Mutating a minibinder against a Bacteroidales DUF4376 protein

The starting design was an 88-residue minibinder that set a helix and three strands against its target, a DUF4376 domain-containing protein from Bacteroidales. Structures and outcomes here were all computed, so every statement about binding is a prediction, not a measurement.

Target sequence: MKFEIVNIEEFSGGMAQIYSVMFENDDTTLMDHFFEDNAQYSEELEEMAKKLQTMGNDTGCRIQFFKENEGAPGDGVVAFWYKQMRLYCLRIGSACIILGDGGYKPPEISAYQEDELLNSKAQQMRKLAACINKAIVNKDLMVGDDGTITTTDFIELDI

Starting binder sequence: MFTRRERREFVRELRESFRSYIREFGRDPLALLFFKANDDGGIRVFIFLSIPDDDGERRSFSTREDYDFSDIEEIKEALRRIIRAFFR

The two are predicted to dock like this:
Amino acid sequence: MKFEIVNIEEFSGGMAQIYSVMFENDDTTLMDHFFEDNAQYSEELEEMAKKLQTMGNDTGCRIQFFKENEGAPGDGVVAFWYKQMRLYCLRIGSACIILGDGGYKPPEISAYQEDELLNSKAQQMRKLAACINKAIVNKDLMVGDDGTITTTDFIELDI
Amino acid sequence: MFTRRERREFVRELRESFRSYIREFGRDPLALLFFKANDDGGIRVFIFLSIPDDDGERRSFSTREDYDFSDIEEIKEALRRIIRAFFR
């Protein structure tokens, strides 16, 4: 399934560029889907959106915003969180993240793998990350020091 | 109805109009406008607005609206009415 990496201008700024993923069959990004599906958690979404704007404009995507140990080590996939909300991302560095999807983590579970929905969203981000990391290694996708993502004109991202 | 490319351009135009309009209210608010195509060929818009008040607390509003793609100028005006009501 083909996808594109889309800049989220609402969150991006001088300290970081923040992206999400749009599949070829969708008219919206994974981040849009996350906000729509979890709209009942309005306090959590507001705080997460404020923190994303802070990352883009003021701080960069500091590692302290993320939980690295909720996933497999070393692939760059992390969880951005507030209270019980989780948003899975690929963190390329302090100047660049790519937002996926996520959900509510029930307080009674200790790991996202115990929840079918969260596990599916985490695995989706891992598949995307594998594709994106491969494209970076092959120099088909480049990430500038300012977080700007560029691709060659002839490449389509496909998972 | 619309092709996928036309839908994406329709959504892009709405997003740019919304961003432009929000900036007219002065302070840089948190204003998010998310779009999702419905199975019936319309568009769902999720609106999330937040501004600081004088006490440093945040005042927020969110809503979900469904529109027909054929009515872009009516959608723009409907969104502007929602935004004006929130910023009052």

Arginines on the binder's first helix faced the target's acidic Glu4, Glu9, Glu10, Asp27 and Asp32. The strands lay across the target's helical surface from Asp32 to Lys50, presenting a mixture of leucines, phenylalanines and polar side chains.

The first trial was L30E, on the first strand, where the leucine had rested against the target's Ala49. With L30E, the binder was predicted to hold the target less firmly. No reliable pose emerged, but a carboxylate is probably a poor partner for an alanine methyl, particularly with the target's Glu46 nearby.

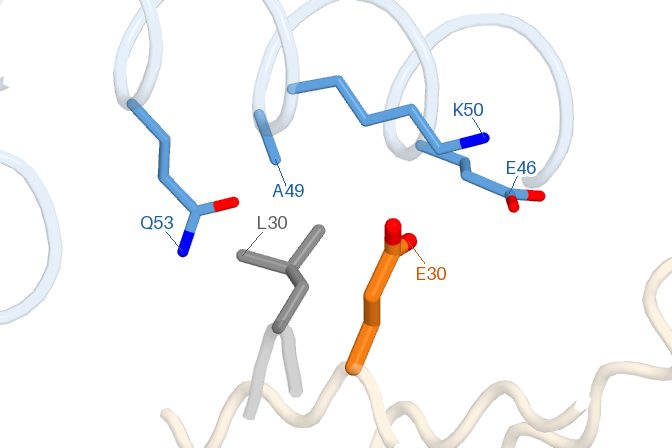
L30E near the target's Glu46, Ala49, Lys50 and Gln53, with the old side chain gray, the new one orange and the target's residues blue. Throughout, dashed lines are the polar contacts of just the one model drawn; the discussion ignores those that don't recur across predictions.

Next came R4P+R44W+R58Q. On the helix, Arg4 had hydrogen-bonded to the target's backbone from Phe23 to Asp26 and paired with its Asp27. On the strands, Arg44 had grazed the target's Glu36, and Arg58 had paired with its Glu46. This variant was predicted to perform worse than the running best, and its placement was uncertain. Removing positive charge opposite an acidic surface may have hurt, though no single mutation could be blamed.

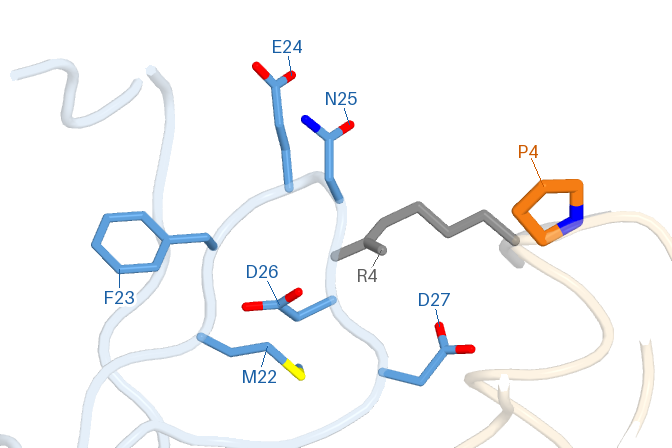
R4P, with the variant laid onto the earlier design's pose, beside the target's Met22 through Asp27.

F34M changed a first-strand phenylalanine that lay against the target's Asp32 and Phe35. It left the modelled hold about as it was. Methionine kept those partners, suggesting that a flexible hydrophobic chain could stand in for the ring, although the binder's Arg19 no longer leaned on the target's Glu9 and a backbone hydrogen bond to its Thr28 disappeared. The mutation was not kept.

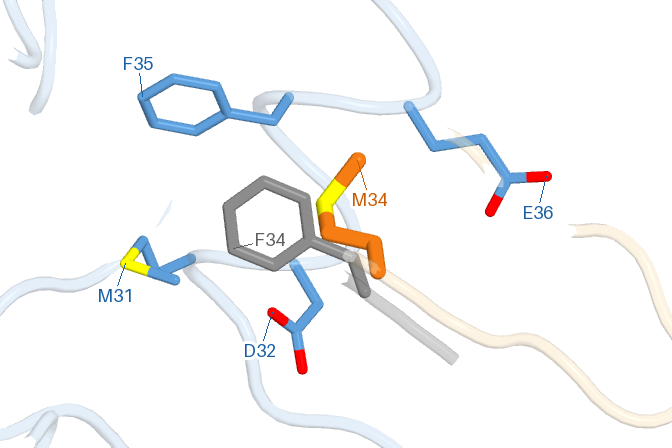
F34M beside the target's Met31, Asp32, Phe35 and Glu36.

L32V shortened a leucine on the same strand that had touched the target's Glu10, Phe11 and Phe35. With valine there, the binder was expected to grip less firmly. The pose was too uncertain to read, but valine may simply have been too short to reach the aromatic rings.

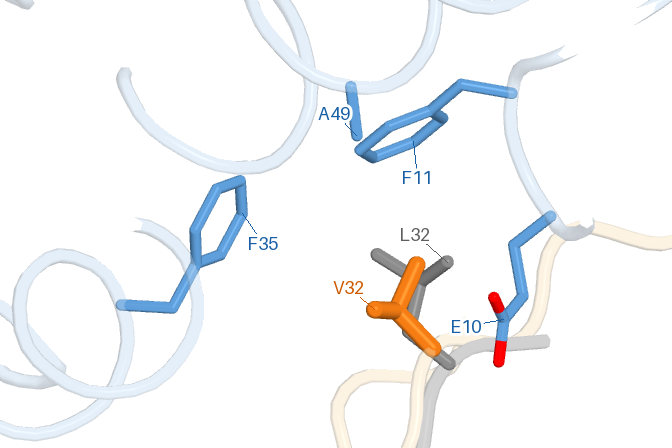
L32V among the target's Glu10, Phe11, Phe35 and Ala49.

R58M altered only the third-strand arginine, which had paired with the target's Glu46 while sitting close to the like charge of its Lys50. The variant was predicted to perform on par with the running best and was not adopted. Losing an attraction and a repulsion together might have evened out, but without a dependable pose that remained a guess.

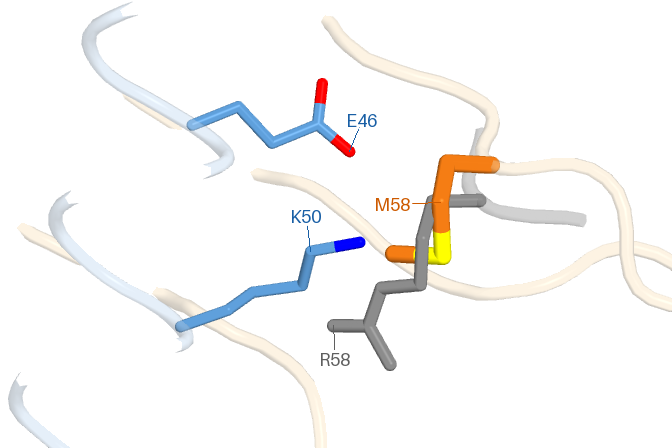
R58M opposite the target's Glu46 and Lys50.

A37R replaced a first-strand alanine that sat against the target's Asp27. The computed hold stayed much the same. Arginine formed a salt bridge with Asp27, but the binder's Arg4 and Arg7 had already been engaging that carboxylate, so another partner perhaps added little. The starting design remained the running best.

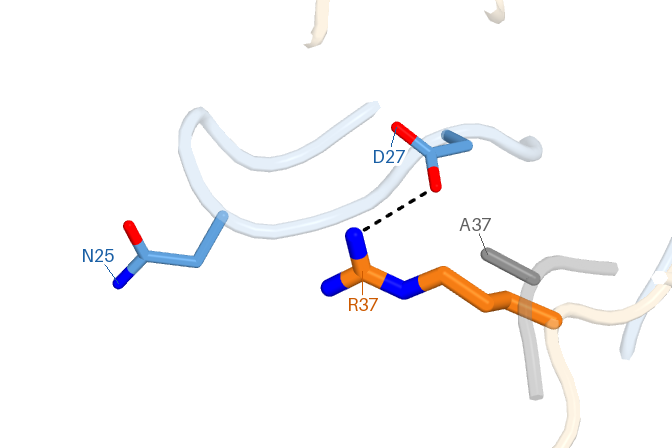
A37R next to the target's Asn25 and Asp27.

L33K changed a first-strand leucine that had no consistent contact with the target. The binder was predicted to hold less firmly, and it could not be placed with confidence. Contacts did not explain this. Since strand side chains alternate between faces, Leu33 may have supported the binder's own core, where a charge would be costly.

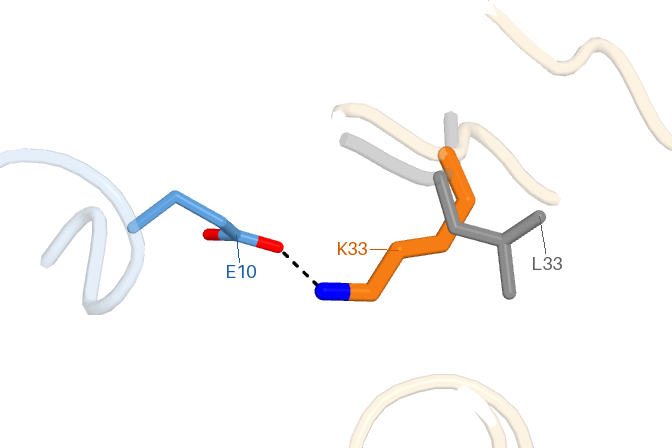
L33K shown with the target's Glu10.

F46L, on the second strand, replaced a ring that had rested on the target's Ala39. This variant was predicted to perform far better and became the running best. Leucine touched the target's Phe35 and Glu36 as well as Ala39, and its backbone hydrogen-bonded to Glu36. The binder's Arg8 gained contacts with the target's Asp26 and Asp27, while its Arg58 lost the salt bridge to Glu46. The smaller side chain probably let the sheet settle more snugly against the target.

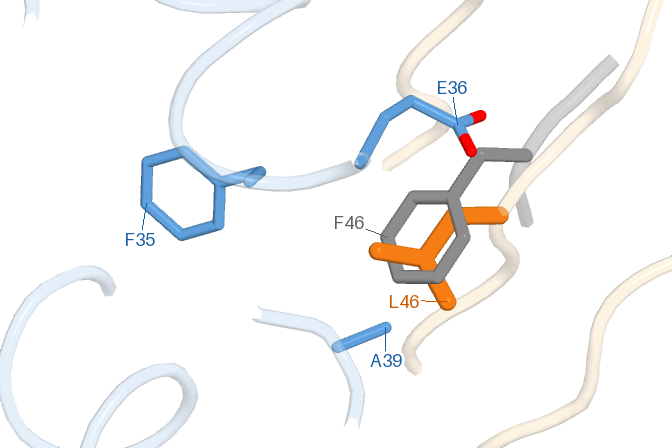
F46L against the target's Phe35, Glu36 and Ala39.

On that background, F48Y added a hydroxyl to a second-strand ring lying against the target's Phe35 and Leu45. The modelled hold became far looser. Tyrosine only brushed those residues and the target's Ala39 and Ser42, suggesting that this greasy patch could not accommodate the extra length and polarity.

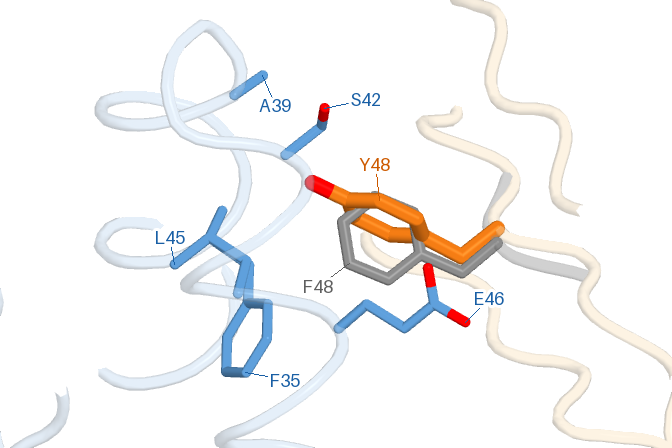
F48Y near the target's Phe35, Ala39, Ser42, Leu45 and Glu46.

F34I returned to the first strand, where the phenylalanine now touched the target's Met31, Asp32 and Phe35. With isoleucine, the binder was predicted to hold far less firmly. The Met31 contact went, as did hydrogen bonds from the backbone of the binder's Phe35 to the target's Thr28 and Asp32, and new salt bridges to the target's Glu36 did not compensate. Since methionine had been tolerated in the starting design, isoleucine's shorter reach and branching near the backbone were likelier culprits than loss of aromaticity.

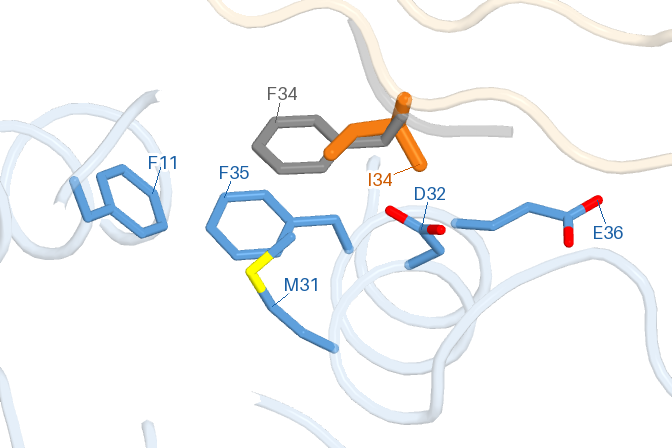
F34I beside the target's Phe11, Met31, Asp32, Phe35 and Glu36.

R64Y replaced a third-strand arginine that both hydrogen-bonded to the backbone of the target's Glu36 and paired with its carboxylate. In the prediction, the variant performed far worse than the running best. Tyrosine found no lasting contact, and new packing elsewhere against the target's Asp27 and Thr28 apparently could not replace that anchor.

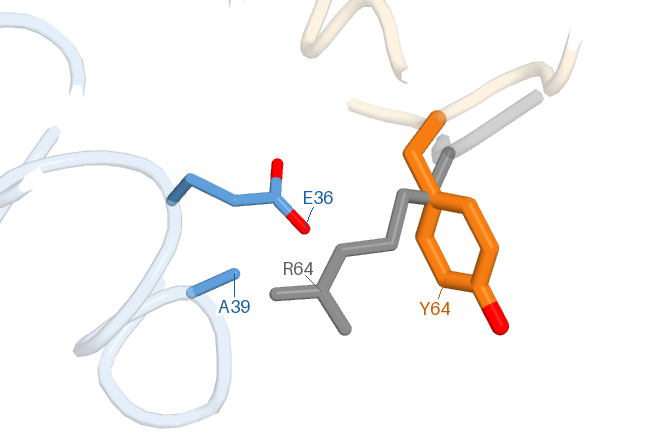
R64Y facing the target's Glu36 and Ala39.

L30F+S50N+D66E altered a position on each strand. Leu30 had by now been touching the target's Glu46, Ala49, Lys50 and Gln53, Ser50 had hydrogen-bonded to its Glu46, and Asp66 had made no regular contact. The combination tightened the predicted hold and became the running best. Phe30 and Asn50 kept their predecessors' partners, and Glu66 stayed clear of the target. Elsewhere, the binder's Val11, Arg19 and Lys36 gained contacts with the target's Thr28, Glu10 and His33, respectively, while the backbone hydrogen bond from its Leu46 was among the losses. A larger ring might have covered the helix better, but the mutations were not tested separately.

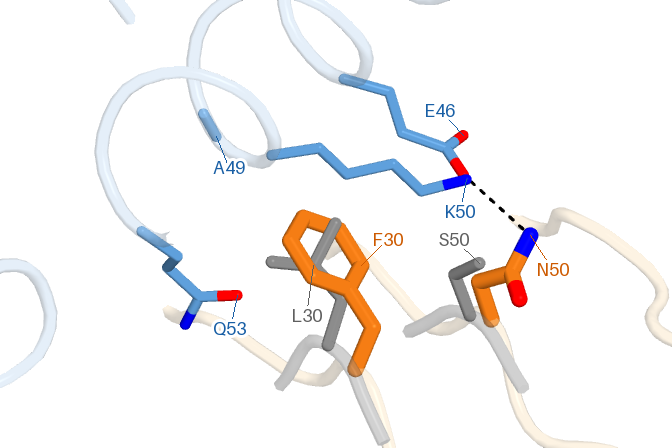
L30F and S50N along the target's Glu46, Ala49, Lys50 and Gln53.

F48L revisited the second-strand phenylalanine, which in this design lay on the target's Ser42, Leu45 and Glu46. With leucine, the binder was predicted to hold more firmly, and the mutation was carried forward. Leu48 nestled against the target's Phe35 and Leu45, and the binder's Ser62 gained a hydrogen bond to the target's Ser42. Together with the tyrosine result, this suggested a site suited to a nonpolar side chain slimmer than a ring.

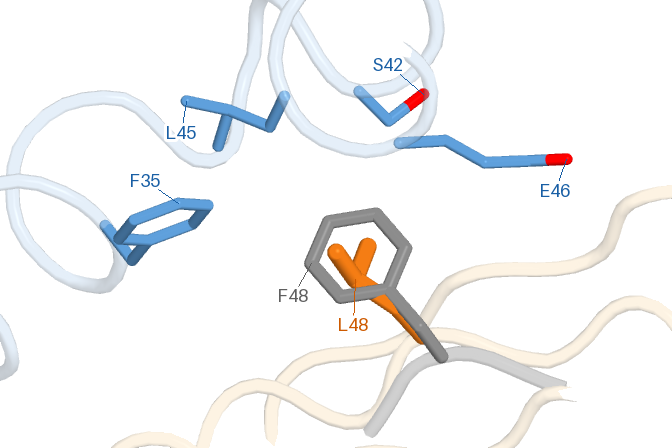
F48L among the target's Phe35, Ser42, Leu45 and Glu46.

L48M then exchanged that leucine, with its contacts to the target's Phe35 and Leu45, for an unbranched chain. The variant was predicted to perform on par with the running best, so leucine stayed. Methionine kept those contacts and reached the target's Glu46, but the hydrogen bond to its Ser42 was lost. Either aliphatic shape seemed to fit.

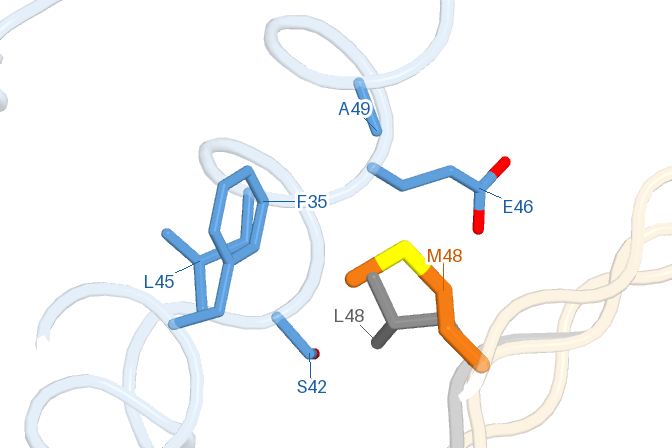
L48M among the target's Phe35, Ser42, Leu45, Glu46 and Ala49.

R64Y was tried again on this newer background, where the arginine still engaged both the backbone and the charge of the target's Glu36. It left the computed hold far looser. This time tyrosine kept the backbone hydrogen bond and leaned on the target's Ala39. Other hydrogen bonds to Glu36 appeared, while packing against the target's Thr28, Asp32 and His33 was lost. The salt bridge vanished in both tyrosine trials, pointing to charge as the likely missing ingredient.

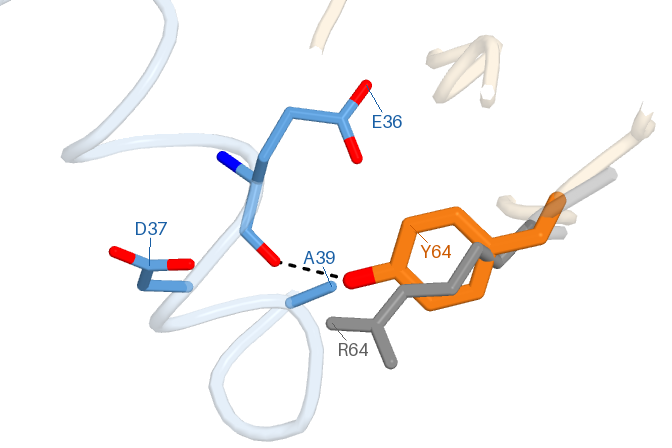
R64Y near the target's Glu36, Asp37 and Ala39.

The best design overall carried L30F+F46L+F48L+S50N+D66E. It was predicted to bind far better than the start, and its interface was modelled with confidence.

Final binder sequence: MFTRRERREFVRELRESFRSYIREFGRDPFALLFFKANDDGGIRVLILLNIPDDDGERRSFSTREEYDFSDIEEIKEALRRIIRAFFR

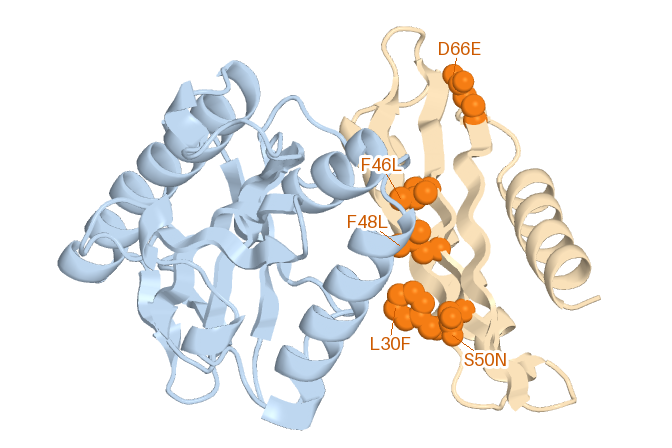
The final complex, with the target pale blue, the binder pale orange and the side chains that differ from the start as orange spheres.

For this target, the predictions favored a fitted hydrophobic center bordered by positive charge. Around the target's Phe11, Phe35, Ala39 and Leu45, they favored leucine at binder positions 32 and 46, leucine or methionine at 48, and phenylalanine at 34, where methionine was tolerated early on. Binder position 30 suited a hydrophobic side chain over the target's Ala49, and position 50 offered a hydrogen bond to its Glu46. Arginine was favored at binder position 64 for the target's Glu36, while the binder's arginines at 4, 7, 8, 15 and 19 engaged the acidic loops and nearby residues, though none of these was tested alone. The binder changes to avoid, by these predictions, were glutamate at 30, lysine at 33, short beta-branched residues at 32 or 34, tyrosine at 48 or 64, and removing several arginines at once.